The target is a MarR-family DNA-binding transcriptional regulator from Rhodobacterales.

Target sequence: MMMTKEHIHRIHRLAHREWTAAARKLDLSFNEFEYLSAVQAEEDRMRIEDAHGQHLQDIVATLGVTKASASTMIAKLEGRGLVTRFQCQVDARAQHIVLTDAGRALMAQGEAVYERVAARLNSTNE

Starting minibinder: EIEEFEKILLELMKMSPEYRSAIYVLAYYFYNKYGKKKLKKFVKKNKEFFRKYRQYFVQFDLDV

Backbone model:
């Protein structure tokens, strides 16, 4: 596939259209989805790298948002039962933020949106 | 070709957050077209860079 500005713009439009179509069923905004995927990425980083960091601050860095915005969204997702917190056993000042089973399931449904868009790009042989 | 696609994907990841949905799509496109093995090799080749961008590849269980 040859990637041009026009092709990237087409991918963006397709992804937006498919997300808009899916959003009502999922009851999950793109912003919420991004946070869930960032939480899982930090879970994986901790496991792979044996890392014991400030999980909220890592999410802030990953998403490029304010700390206040991240704190508010994580609290919202926790209230929805999609993430949970627990105290770091190595550094008492740190909290780990992880996905619940419900959070993982909902994130997987959101990921299916992008898989469908990608499949359409393959069928057009970009 | 895969090397040209790798360059484009890295450049897109440096762009503004509003293109992040395209990054999710392109990660799936890479996986579907080239397979898990080549995607894992690409991530490993750029491992330090991908610490910040791990979220776009969590669904593939690359374990890198």

All structures and outcomes here come from computed predictions, not from measurements.

Step 1 makes the binder mutations Y28W/K33N, both in helix 2. Y28 rests against the target's E111, Y114 and E115, while K33 only grazes target M1 and N122. The variant scores below the starting design, which remains the incumbent. No reliable complex is predicted, and this pair alone cannot show which mutation is responsible.

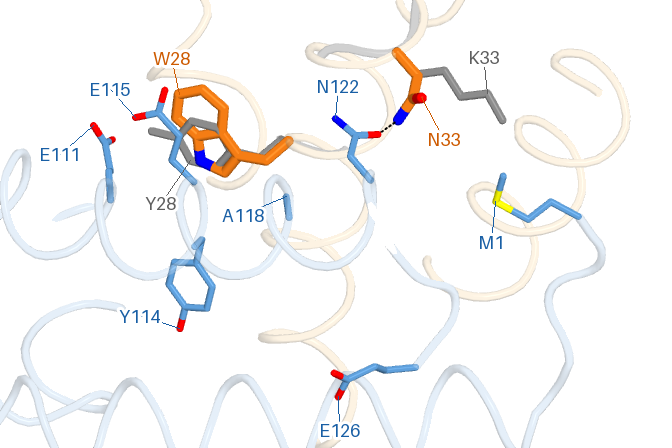
Y28W/K33N near target M1, E111, Y114, E115 and N122, with old side chains in gray, new ones in orange and target residues in blue. Dashes in these pictures mark polar contacts in a single prediction; a bond that most other predictions lack is treated as absent in the text.

Step 2 tries R20E/R51K. Binder R20, in helix 2, forms a salt bridge with target E34 and a hydrogen bond to the target's L63 backbone; R51, in helix 4, brushes target E49. Predicted affinity is far lower, with no dependable binding arrangement. A glutamate facing E34 would turn attraction into repulsion, a plausible cause, though R51K may contribute.

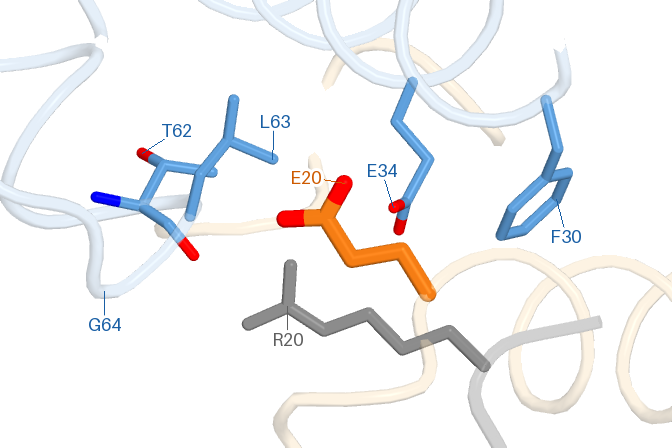
R20E laid onto the earlier design's pose, near target F30, E34 and L63.

Step 3 is Y29F, removing the hydroxyl from a helix 2 tyrosine that lies against target M1, L121 and N122. It scores far below the incumbent, and the binder cannot be placed with confidence. The contacts don't explain this, since phenylalanine keeps the ring.

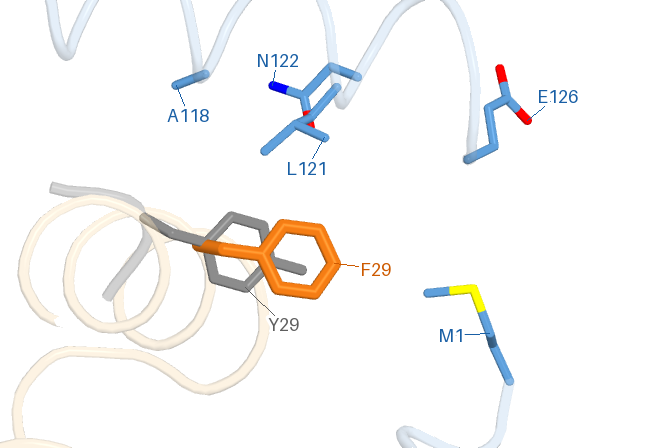
Y29F beside target M1, A118, L121 and N122.

Step 4 combines E4Q/Y28W. E4, in binder helix 1, has no consistent partner, and Y28 lies on target E111, Y114 and E115. The pair is predicted to boost binding and becomes the incumbent.

W28 keeps the packing on Y114 and E115 and hydrogen-bonds to target E111, including its backbone. Q4 just reaches target M1 and M2. Elsewhere, binder A22 gains target I11, while Y29 loses target M1. The indole's broad face and NH donor seem to suit this patch, but their effect isn't separated from that of E4Q.

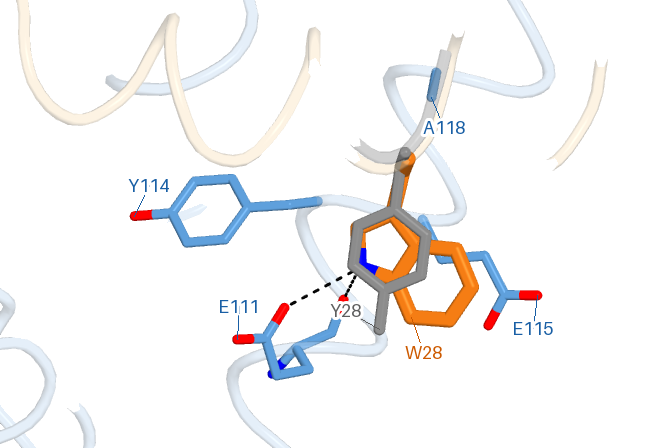
Y28W among target E111, Y114, E115 and A118.

Step 5 brings in L12F/Y29N/V64F. In the binder, L12 of helix 1 meets target I8, Y29 contacts target L121 and N122 and now hydrogen-bonds to N125, and the terminal V64 skims target I48. Predicted affinity is lower. F12 and F64 keep the old contacts, but N29 hardly reaches target A118, L121 and N122, and the binder's E18 backbone loses its hydrogen bond to target H12. Thinner packing at 29 may be part of the cost.

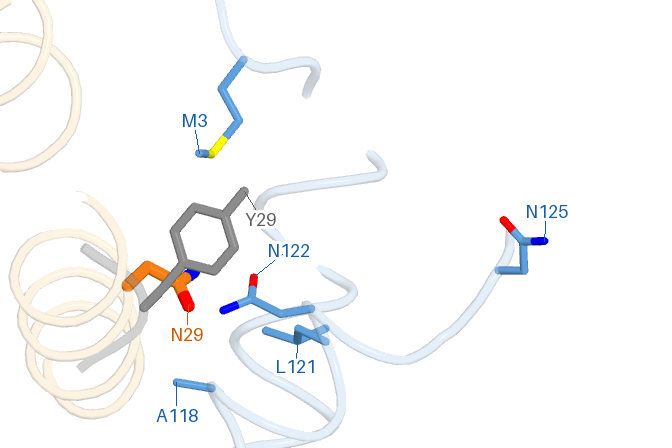
Y29N with target A118, L121, N122 and N125.

Step 6 tests K33N alone, at a helix 2 lysine that now has no lasting target contact. The mutation is predicted to diminish binding sharply, leaving no credible complex. Interface contacts offer no explanation, though asparagine is a poorer helix former and might unsettle the binder itself. This also makes K33N the likelier culprit in step 1.

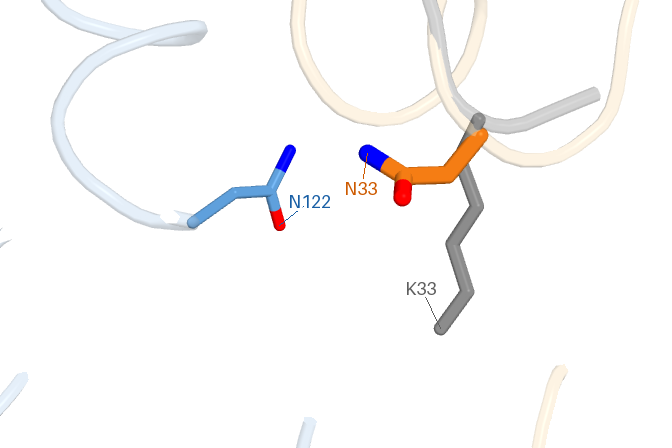
K33N shown with target N122.

Step 7 is R20K/Y24M, both in helix 2. R20 bonds to target E34 and the L63 backbone, and Y24 sits among the target's aromatic F30, F33 and Y114. The result scores below the incumbent.

K20 keeps the salt bridge but drops the backbone bond, and M24 no longer reaches F30. Binder L26 gains target M3, but W28 loses its bond to the target's E111 backbone and R51 its salt bridge to target E49. Each replacement does only part of its predecessor's job, so either could account for the decline.

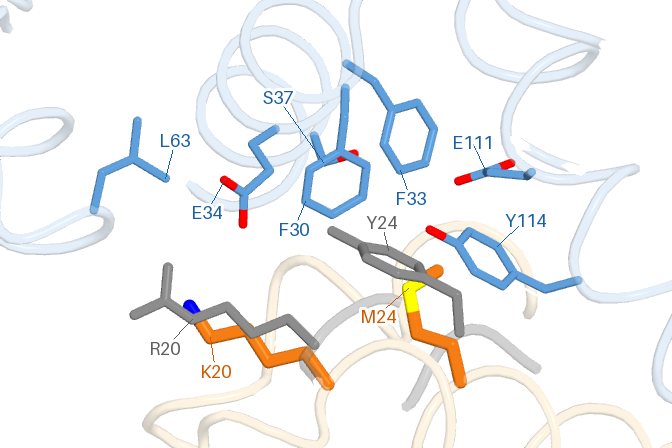
R20K/Y24M facing target F30, F33, E34, L63 and Y114.

Step 8 pairs L12G/V58I. L12 covers target I8, and V58, in binder helix 5, leans on target Q40 and A41. Predicted affinity is much lower, and the binder's position becomes uncertain. Glycine removes a hydrophobic side chain and tends to loosen helices, while isoleucine might crowd its site; either is a possible cause.

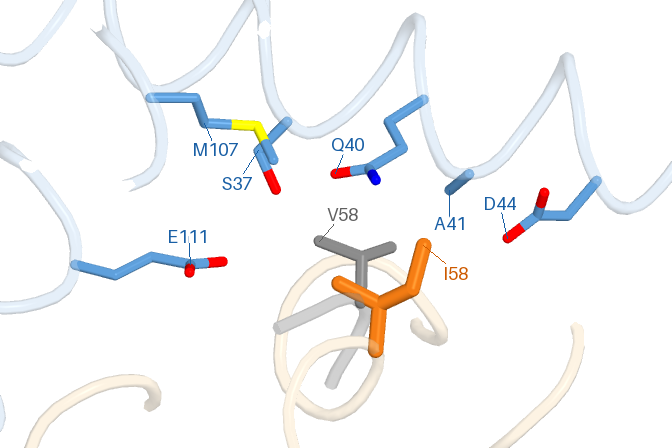
V58I near target S37, Q40, A41 and M107.

Step 9 changes helix 5 with R54G/Q59Y. R54 lies along target A41 and R45 and forms a salt bridge with E49, while Q59 touches and hydrogen-bonds to target E111. This variant scores far below the incumbent and yields no trustworthy complex. Lost arginine contacts, a more flexible helix or the bulk of tyrosine could each contribute.

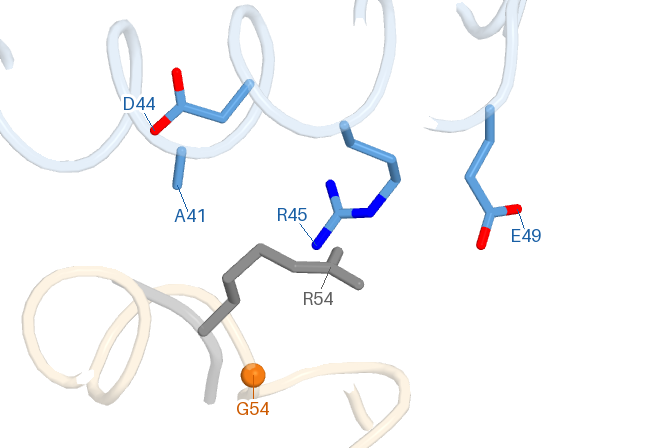
R54G with target A41, D44, R45 and E49.

Step 10 is Q59P, replacing that same glutamine and its hydrogen bond to target E111. Predicted affinity is higher, so the proline is carried forward. P59 touches E111 without the bond, while binder V58 picks up target M107 and Y29 regains target M1. The hydrogen bond appears dispensable, and proline's restricted backbone may seat this part of helix 5 more favorably.

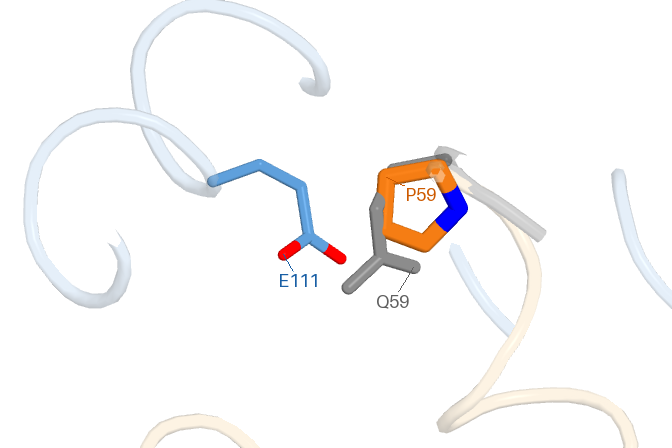
Q59P next to target E111.

Step 11 makes S21H/Y29V in helix 2. S21 hydrogen-bonds to target H12 and touches F30 and Y114; Y29 lies against target M1, L121 and N122. The variant scores above the incumbent and replaces it.

H21 fills a pocket lined by target H12, A15, H16, W19, F30 and Y114, and hydrogen-bonds to Y114. V29 settles on target A118. Binder R51 loses its salt bridge to target E49, and R54 its contact with target A41. A polar ring plausibly fills this aromatic pocket better than serine can, although V29 may share the credit.

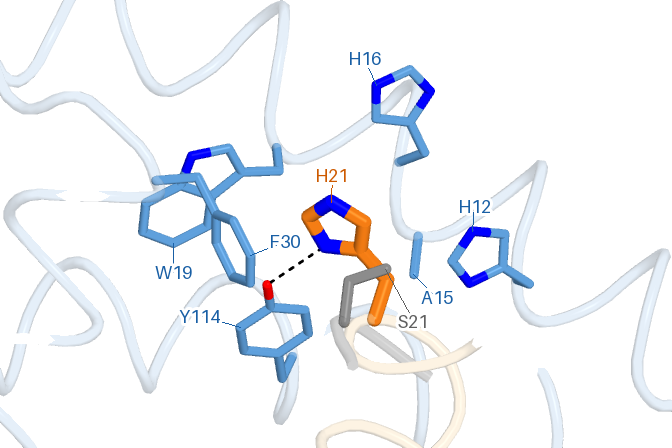
S21H surrounded by target H12, A15, H16, W19, F30 and Y114.

Step 12 tries Q4E/W28D/V29Y. Q4 has no regular partner, W28 bonds to target E111 and covers Y114, E115 and A118, and V29 also meets A118. Together the mutations are predicted to diminish binding greatly, with no reliable placement. W28D is a natural suspect, since it trades a large ring for a negative charge near target glutamates, but the accompanying reversions cannot be excluded.

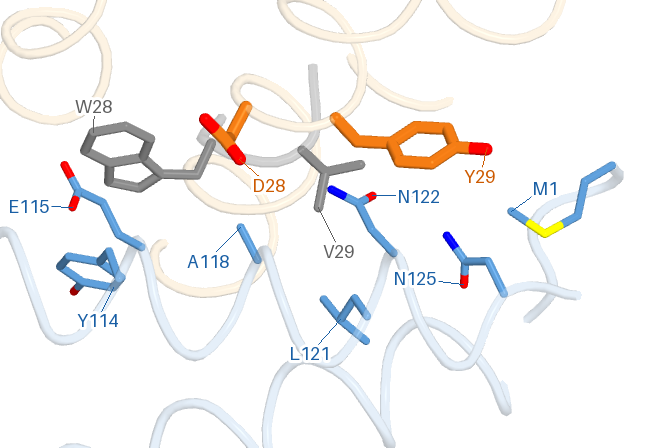
W28D/V29Y near target Y114, E115, A118, L121 and N122.

Step 13 is the lone reversion W28Y, at the tryptophan bonded to target E111. The design scores about level with the incumbent, which keeps W28. Tyrosine lacks the hydrogen bond but still covers target Y114, E115 and A118. In this background aromatic packing seems to matter more than the bond, a further reason not to credit tryptophan alone for step 4.

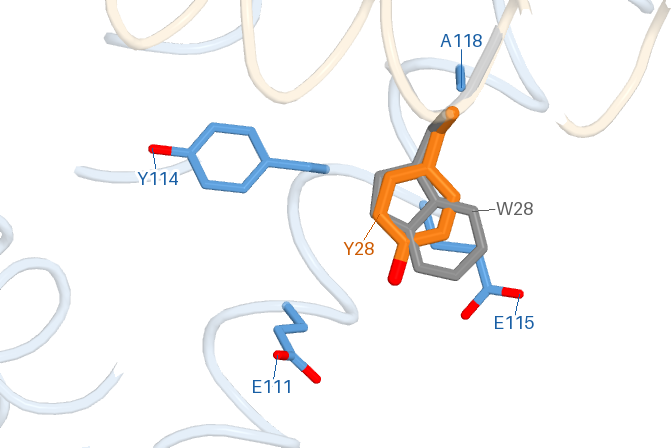
W28Y against target E111, Y114, E115 and A118.

Step 14 introduces Y24V/V64Y. Y24 contacts target F30, F33 and Y114, and V64 lightly touches target I48. Predicted affinity is essentially unchanged, and the incumbent stays.

V24 retains only Y114, and Y64 remains peripheral. Binder R20 leaves target E34 for a hydrogen bond to target S37, R51 regains its salt bridge to target E49, and Y19 loses target I8. The new polar contacts may offset the missing ring.

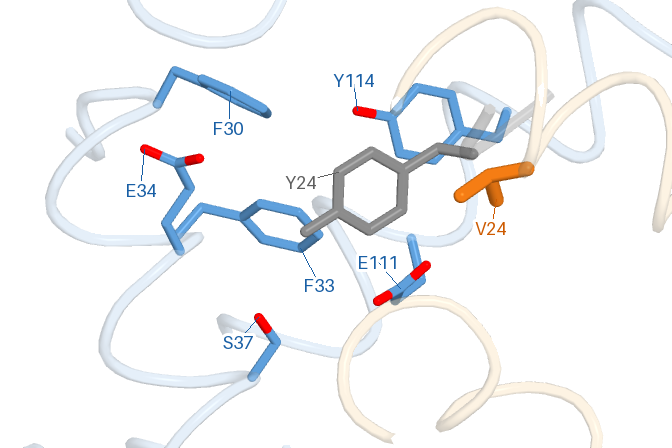
Y24V with target F30, F33, E34, S37 and Y114.

Step 15 alters helix 2 with R20P/H21L/Y24P. R20 touches target F30 and pairs with E34, H21 occupies the pocket by target W19, and Y24 meets target F30, F33 and Y114. The combination scores below the incumbent.

P20 now touches target H12, and P24 keeps only Y114. L21 stays in the pocket, its backbone bonded to H12, but loses W19 and the bond to Y114. Hydrogen bonds from binder W28 and Q55 to target E111 and E34, respectively, also go. The prolines may distort the helix, so leucine cannot be judged separately.

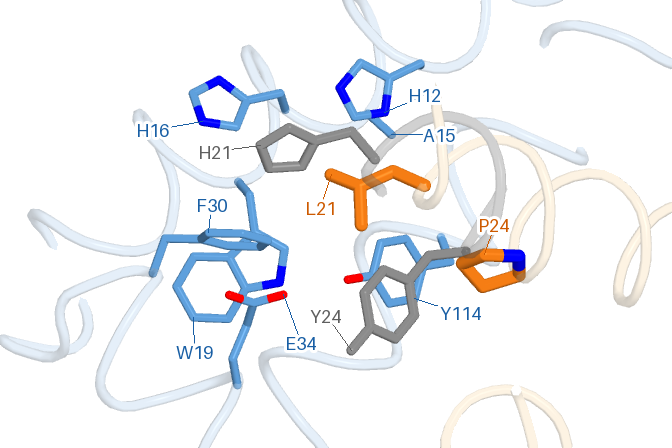
H21L/Y24P near target H12, H16, W19, F30 and Y114.

Step 16 is Q55H/V58A in helix 5. Q55 hydrogen-bonds to target E34 and touches S37, while V58 contacts target Q40, A41 and M107. This pair is predicted to boost binding, and both mutations are kept.

H55 spreads across target S37, A38, T62 and L63, and A58 sits on S37 and Q40. Binder Y24 gains target E34 and D63 gains target I48, although binder D61 comes near the like-charged target D44. Perhaps the ring bridges the target's helices while the smaller alanine lets it settle in; neither effect is isolated.

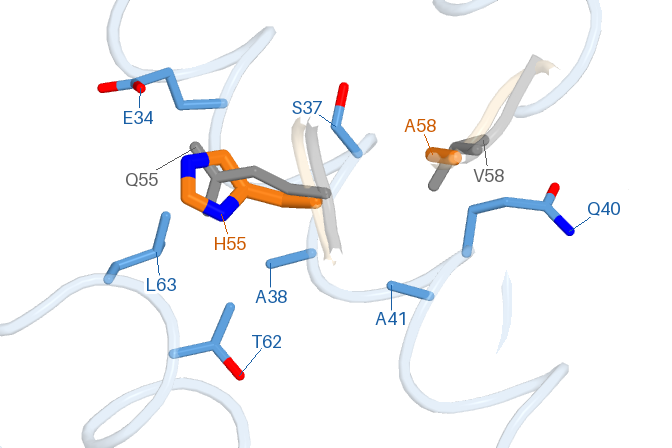
Q55H/V58A facing target S37, A38, Q40, T62 and L63.

Step 17 tests Y56V, at a helix 5 tyrosine that only brushes target E34. Predicted affinity is far lower. V56 has no persistent target contact, binder A58 loses target S37, and binder Y19 swaps a hydrogen bond to target H9 for packing on H12. So slight a direct contact hardly explains the loss; the tyrosine may instead support the binder's own fold.

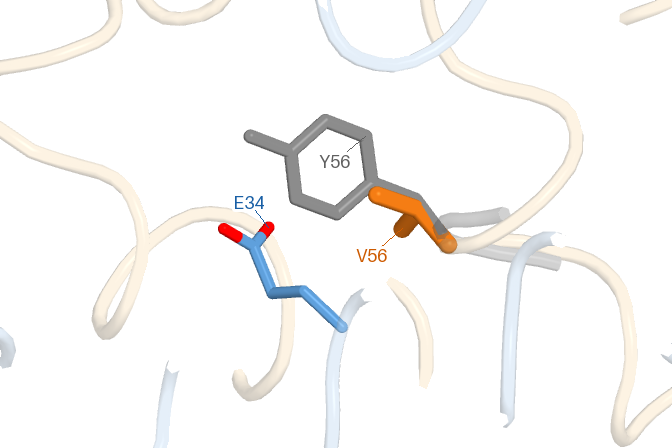
Y56V shown with target E34.

Step 18 combines R20A/D61K/D63T. R20 lies on target F30 and pairs with E34. In the binder's tail, D61 forms a salt bridge with target R47 but sits close to target D44, and D63 touches target I48. The variant scores above the incumbent and takes its place.

A20 keeps F30, T63 keeps I48, and K61 skims target Q40 and D44. Binder Y19 and the A22 backbone gain contacts with target H12, and binder K52 reaches target T62. Both salt bridges are gone, so neither seems essential here. Relief of repulsion near D44 or a closer fit of helix 2 could explain the gain.

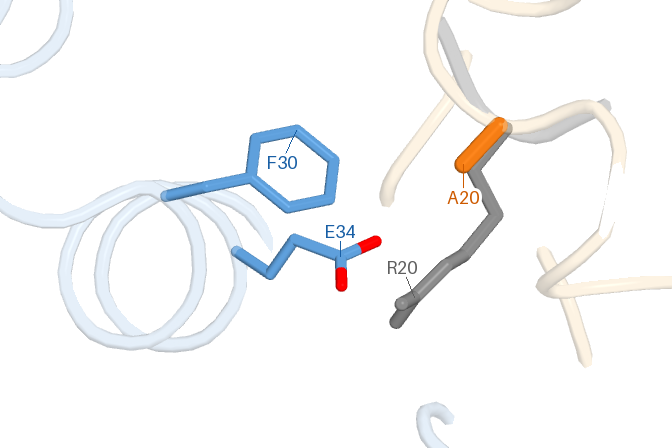
R20A beside target F30 and E34.

Step 19 makes F5T/H55L. F5, in helix 1, rests on target M1, while H55 now hydrogen-bonds to target E34 and contacts S37, A38, T62 and L63. The pair is predicted to diminish binding severely and is dropped.

T5 has no stable contact. L55 touches E34, S37 and T62, but its side chain cannot hydrogen-bond. Binder Y24 shifts from target E34 to S37, A22 loses its bond to target H12, and R54 pairs with target E42 while nearing the like-charged R45. Leaving E34 without these polar partners may be costly, as may losing the phenylalanine.

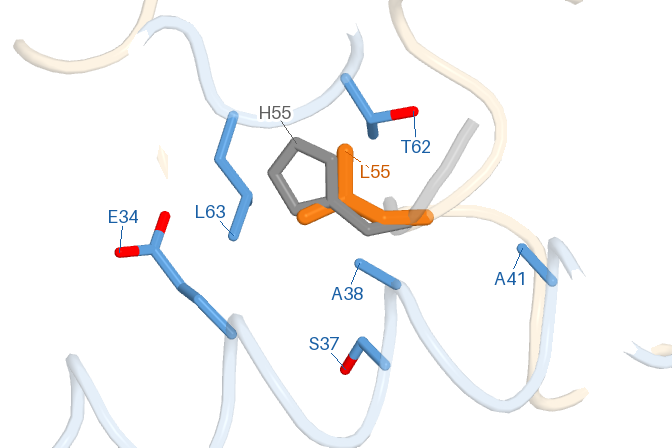
H55L among target E34, S37, A38, T62 and L63.

The best design overall comes from step 18. It carries E4Q/R20A/S21H/Y28W/Y29V/Q55H/V58A/Q59P/D61K/D63T, scores far above the start and has a confidently predicted interface.

Final sequence: EIEQFEKILLELMKMSPEYAHAIYVLAWVFYNKYGKKKLKKFVKKNKEFFRKYRHYFAPFKLTV

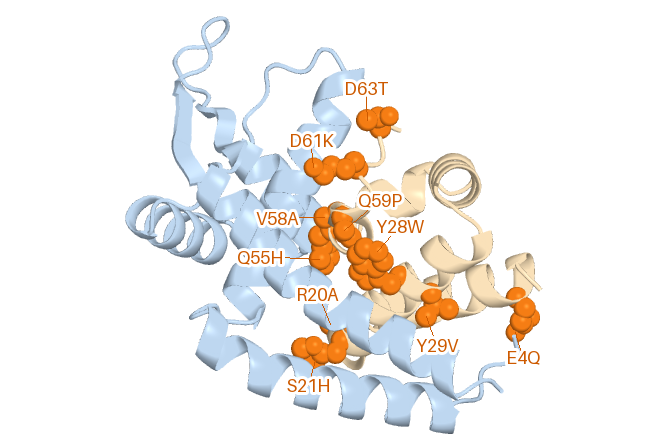
The whole final complex, with the target in pale blue, the binder in pale orange and side chains that differ from the start as orange spheres.

For this target, the predictions favor an interface carried by binder helices 2 and 5. On helix 2, they favor histidine at 21 for the pocket around target W19, F30 and Y114, and an aromatic ring at 28, either tryptophan or tyrosine, over target Y114 and E115. Valines at 25 and 29 supply compact hydrophobic packing around target A118. Alanine suffices at 20, and Y24 reaches target F30, F33 and E34, although a variant with valine there scores about the same.

On helix 5, the favored combination is a hydrogen-bonding ring at 55 between target E34 and L63, a small residue at 58 and proline at 59. Of the improvements, only that proline is tested alone. Helix 1 adds hydrophobic F5, I8 and L12 against target M1, M3 and I8.

The predictions disfavor variants with acidic residues at binder 20 or 28, opposite target glutamates, as well as those with glycine at 12 or 54 or prolines at 20 and 24, though all of this evidence comes from combined mutations. They also favor keeping binder K33 and Y56: both contribute little direct contact, yet K33N and Y56V each sharply lower predicted affinity.